Fitting a minibinder to an Apea-like HEPN domain

The surface our binder covers is largely helical and acidic, with exposed aromatic side chains and a neighbouring loop. It belongs to the Apea-like HEPN domain-containing protein of an Omnitrophica bacterium.

Target sequence, possibly a single domain: MTFLNEIYGTYRQVARFLTEMDATKGETHQLNSGRMSELNDYAYFILLFGQLEDFVNRKYEETIGQWDDPFEVTAFAHRVNLLYDQESEVTESILFYYDIRCDIAHGYAASGRLHKGIQISDVYEDIRVIVSGHA

Starting minibinder, 94 residues: MSFFEQVREVLREALALLERAHFDDPPTRRFNRFVRLKIRAFLAAGERATLHDVQRVEFLAKRFYEERVDPRRYPAAGELFRLVERLKRLLDAQ

Predicted complex (target, then binder):
């Protein structure tokens, strides 16, 4: 929980600085203005999702042990499905965010994925609720 | 009818459309389920729902429509589009 909040708090400070920088020197940052904010969001999404992934893996080890040892996409989805009810709200949220994380990791140029418009505040809140056990 | 009541009415209709939708590809099915989850959470919040919550759900539904709905393959695409546009108009009027 505490590291999750630190990541999000840092995200908000950096995002504020980027917004202020664009307002004062928009043309001097033409290549990076909107792109800097977008890339910042991707980077912090990865950091936030890492906390969720760590939580899932630790909970899996604490309950089921080390039955699954490759770090494959299928392996993570399998852990989630064993920990939570299939098609539950928690399962669907975790796996949706995992799909986005994989898209980002693959360096997609395609403009059609949700991750280009997903709000980091919403991601943080969903993760916070899941890891706190209030889901 | 209040702003939030109008939003809830639109989201109930959108939810019904999304629940009947059939998509062949797993990523689109997962995105559909996620959108439905967020709509249900909004509706369950009742009077606790905020303007920000409306913005979040509108944005998510709009992205789903734009990125995943092929009107040639999804028979209710036009109906879903009109519901998403109505959400946008409600927000713009605030």
């Amino acid at each position: 929980m505490t590291f999750l909040n630190e990541i999000y708090g840092t995200y908000r400070q950096v995002a504020r600085f980027l917004t202020e920088m664009d307002a004062t020197k928009g043309e001097t940052h033409q290549l990076n203005s909107g792109r800097m904010s977008e890339l910042n969001d991707y980077a912090y999404f990865i950091l936030l999702f890492g906390q969720l992934e760590d939580f899932v893996n630790r909970k899996y080890e604490e309950t089921i042990g080390q039955w699954d040892d490759p770090f494959e996409v299928t392996a993570f989805a399998h852990r989630v499905n064993l920990l939570y009810d299939q098609e539950s709200e928690v399962t669907e949220s975790i796996l949706f965010y995992y799909d986005i994380r994989c898209d980002i990791a693959h360096g997609y140029a395609a403009s059609g994925r949700l991750h280009k418009g997903i709000q980091i505040s919403d991601v943080y809140e969903d993760i916070r609720v899941i890891v706190s056990g209030h889901a | 009818m209040s702003f939030f009541e109008q939003v809830r009415e639109v989201l109930r209709e959108a939810l019904a459309l999304l629940e009947r939708a059939h998509f062949d590809d797993p990523p689109t099915r997962r995105f559909n389920r996620f959108v439905r989850l967020k709509i249900r959470a909004f509706l369950a919040a009742g009077e606790r729902a905020t303007l920000h919550d409306v913005q979040r759900v509108e944005f998510l539904a709009k992205r789903f429509y734009e990125e995943r709905v092929d009107p040639r393959r999804y028979p209710a695409a036009g109906e879903l589009f009109r519901l998403v546009e109505r959400l946008k108009r409600l927000l713009d009027a605030q």

Binder helix 2 lies across the target from Glu89 to Asp99, while helix 3 meets target Gly117 and Asp122. However believable they look, all structures and binding effects here are computed, not measured. Each candidate is made from, and compared with, the current lead, which at first is the starting design.

1. Does p.Phe31Trp, in binder helix 2, gain or lose affinity for the target? Result: It loses predicted affinity. Binder Phe31 rests against target Phe96, whereas the tryptophan candidate cannot be placed reliably. The larger ring may not fit there.

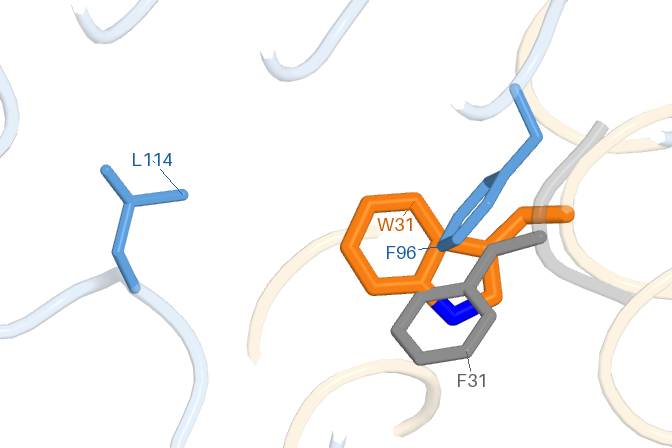
The mutation p.Phe31Trp near target Phe96 and Leu114, with the old side chain gray, the new one orange and target residues blue. Each close-up shows one of several predicted models, with close polar atoms joined by dashes; the text counts only contacts that most of the models share.

2. With p.Pro27Lys in helix 2 and p.Arg48Gly in a loop, does the binder become less sticky? Result: No, it is predicted to become far stickier. Binder Pro27 has no lasting target contact, but Lys27 forms a salt bridge with target Asp103. Position 48 makes no steady contact before or after, and binder Glu67 gains a hydrogen bond to the backbone of target Lys116. The new charge pair may help, as may removing a proline from a helix, but neither mutation is tested alone. Both are carried forward in the current lead.

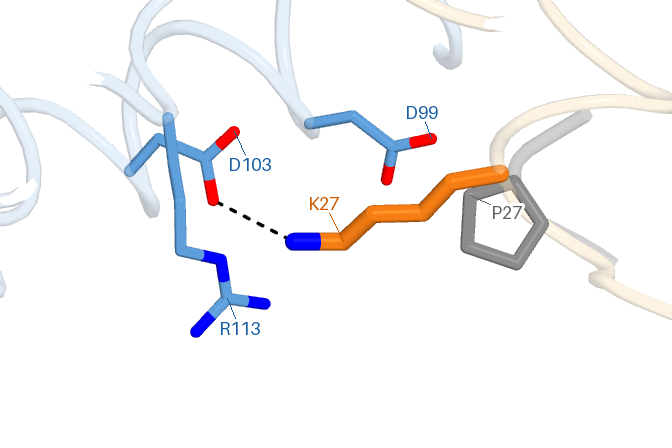
The mutation p.Pro27Lys with target Asp99, Asp103 and Arg113.

3. Is p.Arg56Asn, in helix 3, better, worse or a tie? Result: Far worse, by prediction. Binder Arg56 forms salt bridges with target Asp122 and Asp126; the shorter, neutral asparagine offers only a hydrogen bond to Asp122. The binder also shifts, losing the backbone bond from its Glu67. Both reach and charge seem to matter.

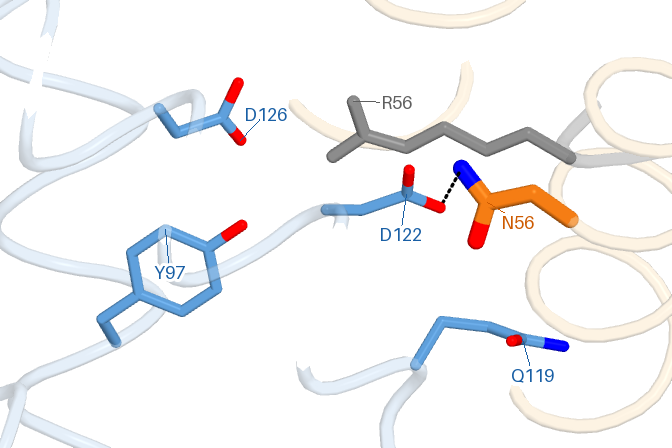
The mutation p.Arg56Asn with target Tyr97, Gln119, Asp122 and Asp126.

4. Is it true that p.Arg30Asn, in helix 2, leaves binding unaffected? Result: No, modelled binding drops sharply. Binder Arg30 pairs with target Glu92 and Asp99 while lying against Leu95 and Phe96. With asparagine, no dependable pose emerges, probably because it supplies neither the positive tip nor the long stem.

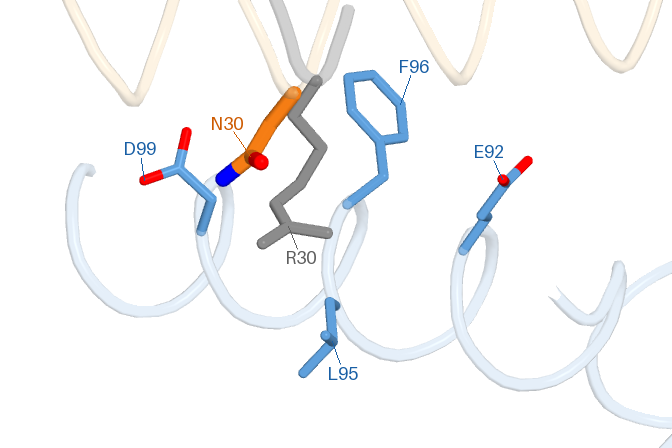
The mutation p.Arg30Asn with target Glu92, Leu95, Phe96 and Asp99.

5. Is p.Arg56Lys with p.Phe59Val, both in helix 3, an upgrade? Result: No, it is a large predicted downgrade. Lysine keeps the bridge to target Asp122 but not Asp126. Valine touches target Lys116 and Gly117, where phenylalanine touches Gly117 and Gln119. The binder moves, bringing its Arg63 near the similarly charged target Arg113. Positive charge at position 56 may not suffice, though either mutation could be to blame.

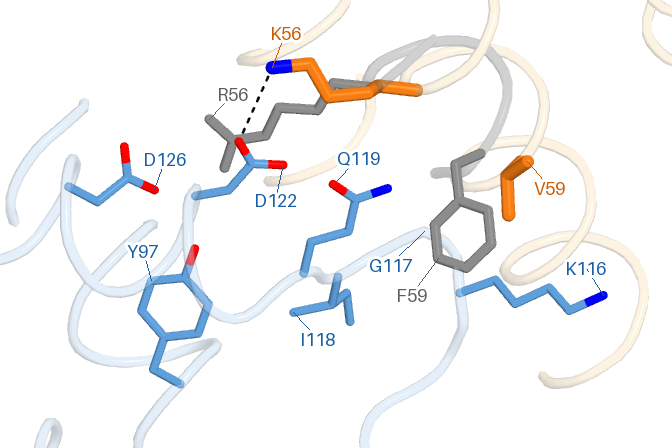
The mutations p.Arg56Lys and p.Phe59Val with target Lys116, Gly117, Gln119, Asp122 and Asp126.

6. Does p.Leu37Arg in helix 2, with p.Arg63Ser in helix 3, gain or lose affinity? Result: It loses a great deal of computed affinity. Arg37 retains leucine's contact with target Glu89 and adds a hydrogen bond to Ser93. Binder Ser63 bonds to the backbone of target Gly117, which Arg63 only grazes. Packing is rearranged, however: binder Phe34 trades target Ser93 for Ile118, binder Phe59 trades Gln119 for Lys116, and binder Arg56 stops pressing against Asp122. The new hydrogen bonds apparently fail to compensate.

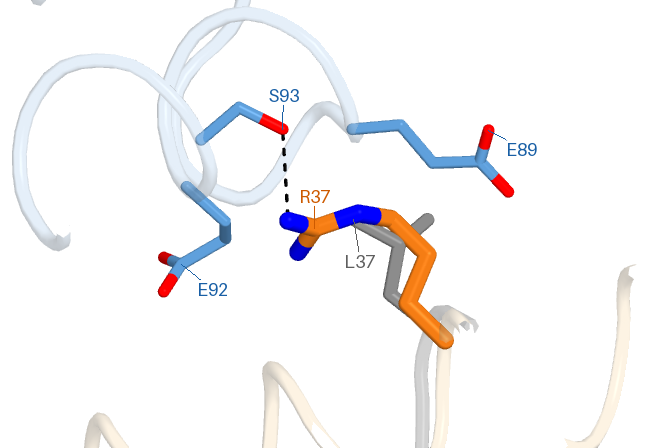
The mutation p.Leu37Arg with target Glu89, Glu92 and Ser93.

7. Does p.Arg63Glu make the binder less sticky? Result: Yes, less sticky in the prediction. Arginine merely brushes target Lys116 and Gly117, while glutamate settles against His115 and Lys116. An acid near a lysine looks attractive, but binder Glu67 loses its bond to the Lys116 backbone, which may outweigh the added contact.

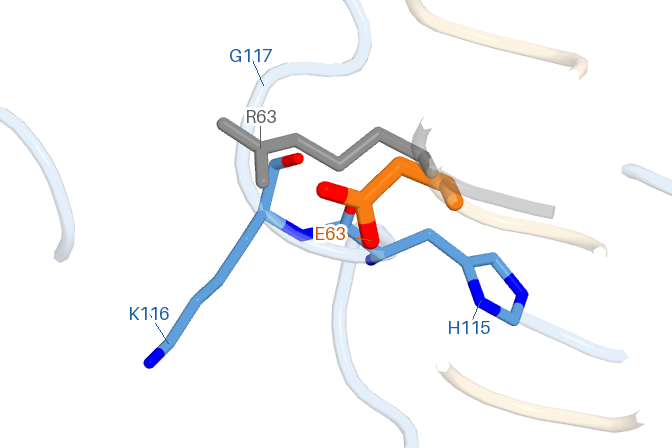
The mutation p.Arg63Glu with target His115, Lys116 and Gly117.

8. How would you tag p.Phe59Glu: better, worse or tie? Result: Far worse in predicted binding. The binder's ring lies against target Gly117 and Gln119, whereas glutamate hardly reaches that loop, and the backbone bond from binder Glu67 disappears. A broad, uncharged face seems to suit this spot better than a flexible acid.

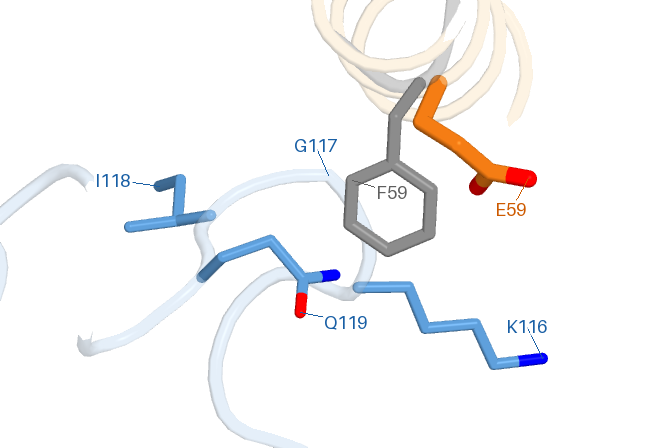
The mutation p.Phe59Glu with target Lys116, Gly117, Ile118 and Gln119.

9. Would p.Phe31Met leave binding unaffected? Result: No, binding is expected to fall steeply. In the current lead, Phe31 touches target Phe96 and His115; methionine keeps only Phe96. Taken with the tryptophan candidate, this suggests that the site selects for phenylalanine's size and shape, beyond simple hydrophobicity.

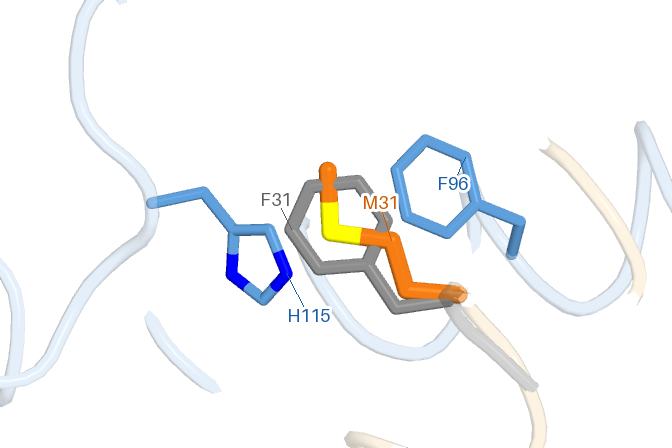
The mutation p.Phe31Met with target Phe96 and His115.

10. Is p.Arg56Glu with p.Glu67Trp, both in helix 3, an upgrade? Result: No, it is a major computed downgrade. In the current lead, Arg56 bridges target Asp122 and Asp126, and binder Glu67 hydrogen-bonds to target His115 and the Lys116 backbone. The candidate has no trustworthy pose. Repulsion between Glu56 and the aspartates is plausible, but cannot be separated from the effect of the bulky tryptophan.

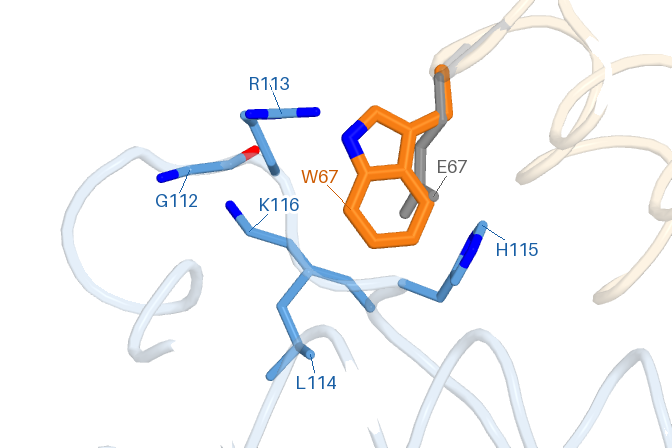
The mutation p.Glu67Trp, laid onto the earlier design's pose, with target Arg113, Leu114, His115 and Lys116.

11. Does p.Arg33Ala, in helix 2, gain or lose affinity? Result: It loses modelled affinity. Alanine still touches target Glu92 but cannot replace arginine's salt bridge to it. The binder shifts, and helix 3 changes its hold on the target loop, so that bridge may help position the whole interface.

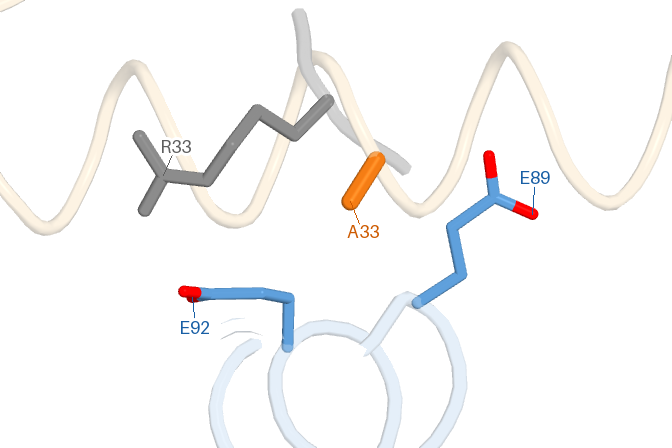
The mutation p.Arg33Ala with target Glu89 and Glu92.

12. With p.Glu67Val, does the binder become less sticky? Result: Yes, it is predicted to be less sticky. Glutamate's hydrogen bonds to target His115 and Lys116 give way to a glancing contact with Leu114. Valine's short, nonpolar side chain cannot make such bonds, which likely explains the loss.

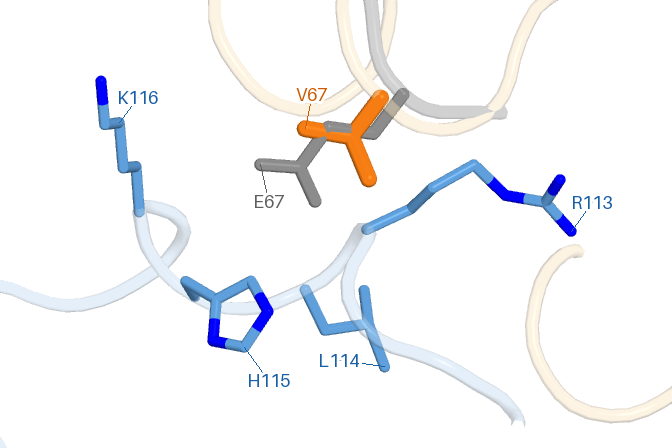
The mutation p.Glu67Val with target Arg113, Leu114, His115 and Lys116.

13. Is p.Phe34His in helix 2, with p.Arg56Tyr, better, worse or a tie? Result: Far worse, as computed. Histidine keeps phenylalanine's contact with target Phe96 but loses Ser93. Tyrosine lies against target Ile118, Gln119 and Asp122, without arginine's salt bridges. As the pose moves, binder Lys38 gains a bridge to Asp122 and binder Arg30 loses its bridge to Glu92. Packing seems a poor substitute for charge pairing at position 56, although the more polar ring at 34 may also contribute.

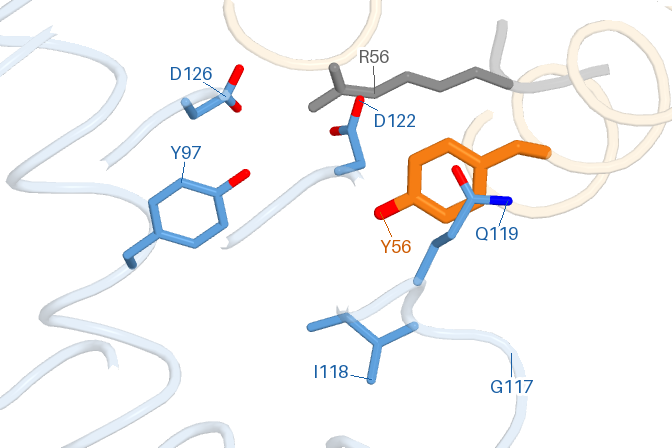
The mutation p.Arg56Tyr with target Ile118, Gln119, Asp122 and Asp126.

14. Is it true that p.Leu37Ile leaves binding unaffected? Result: No, predicted binding rises greatly. Leucine touches target Glu89, while isoleucine reaches Ser88, Glu89 and Glu92. The two are the same size, but isoleucine branches nearer the backbone, which probably fits this surface more closely. This candidate becomes the current lead.

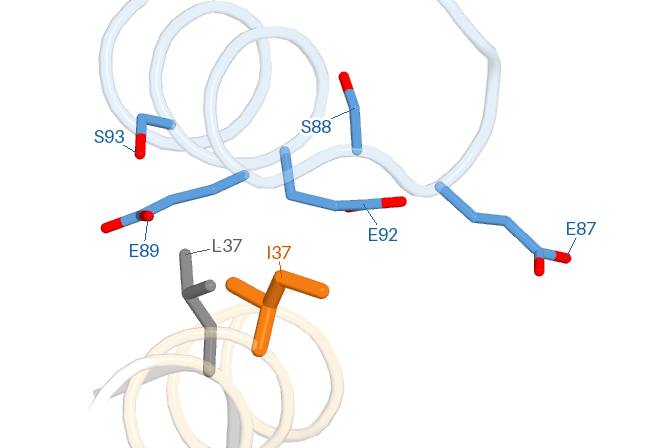
The mutation p.Leu37Ile with target Ser88, Glu89, Glu92 and Ser93.

15. Is p.Glu67Arg an upgrade over the current lead? Result: No, the prediction is a severe downgrade. Binder Glu67 now rests against target His115 and Lys116; with arginine, no convincing pose is found. A positive charge is probably unwelcome beside a target loop bearing Arg113 and Lys116.

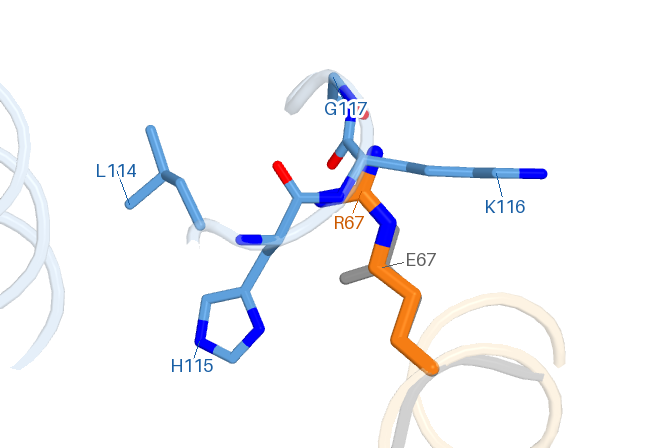
The mutation p.Glu67Arg, laid onto the earlier design's pose, with target Leu114, His115, Lys116 and Gly117.

16. With Ile37 in place, does p.Arg56Asn gain or lose affinity? Result: It loses much predicted affinity, as before. The bridges to target Asp122 and Asp126 again give way to a hydrogen bond with Asp122. Binder Phe31, Ile37 and Lys38 also lose contacts with target His115, Ser88 and Glu89, respectively, suggesting that Arg56 helps seat helix 2 as well.

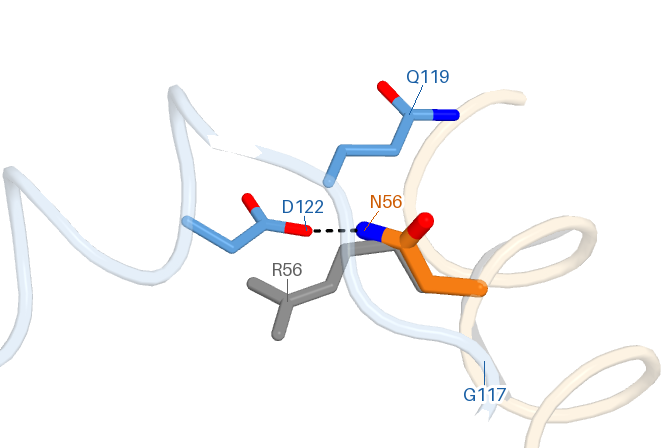
The mutation p.Arg56Asn, with the old binder laid onto the new pose, beside target Gly117, Gln119 and Asp122.

The best design overall is candidate 14, which carries p.Pro27Lys, p.Leu37Ile and p.Arg48Gly. Its interface is modelled with confidence, and it is predicted to bind far better than the start.

Final sequence: MSFFEQVREVLREALALLERAHFDDPKTRRFNRFVRIKIRAFLAAGEGATLHDVQRVEFLAKRFYEERVDPRRYPAAGELFRLVERLKRLLDAQ

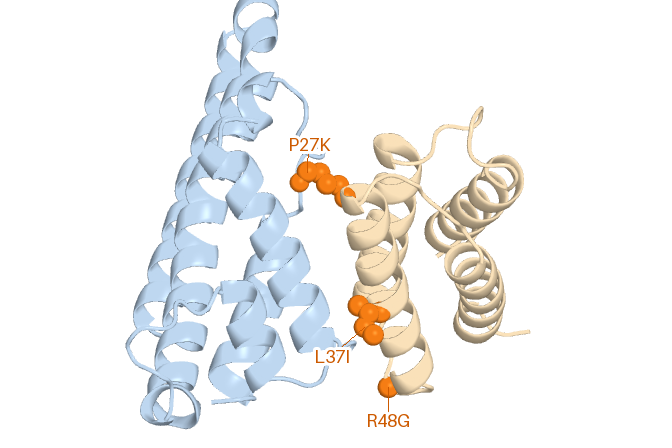
The whole final complex, with the target pale blue, the binder pale orange and side chains that differ from the start as orange spheres.

So what does this target want? The predictions favor long, positive binder side chains facing its acids: Arg56 at Asp122 and Asp126, and Arg30 and Arg33 at Glu92. Binder Lys27 and Lys38 fit this pattern, though neither is tested alone. The predictions also favor closely fitting nonpolar groups on the binder: Phe31 and Phe34 around target Phe96, Ile37 by target Glu89, and Phe59 against target Gln119, with Phe34 changed only in a pair. Beside target His115 and Lys116, the charge preference reverses, and binder Glu67 is favored. They weigh against shortening the bridging arginines, replacing the interface phenylalanines, putting glutamate at binder position 59 or 63, and making position 67 nonpolar or positive.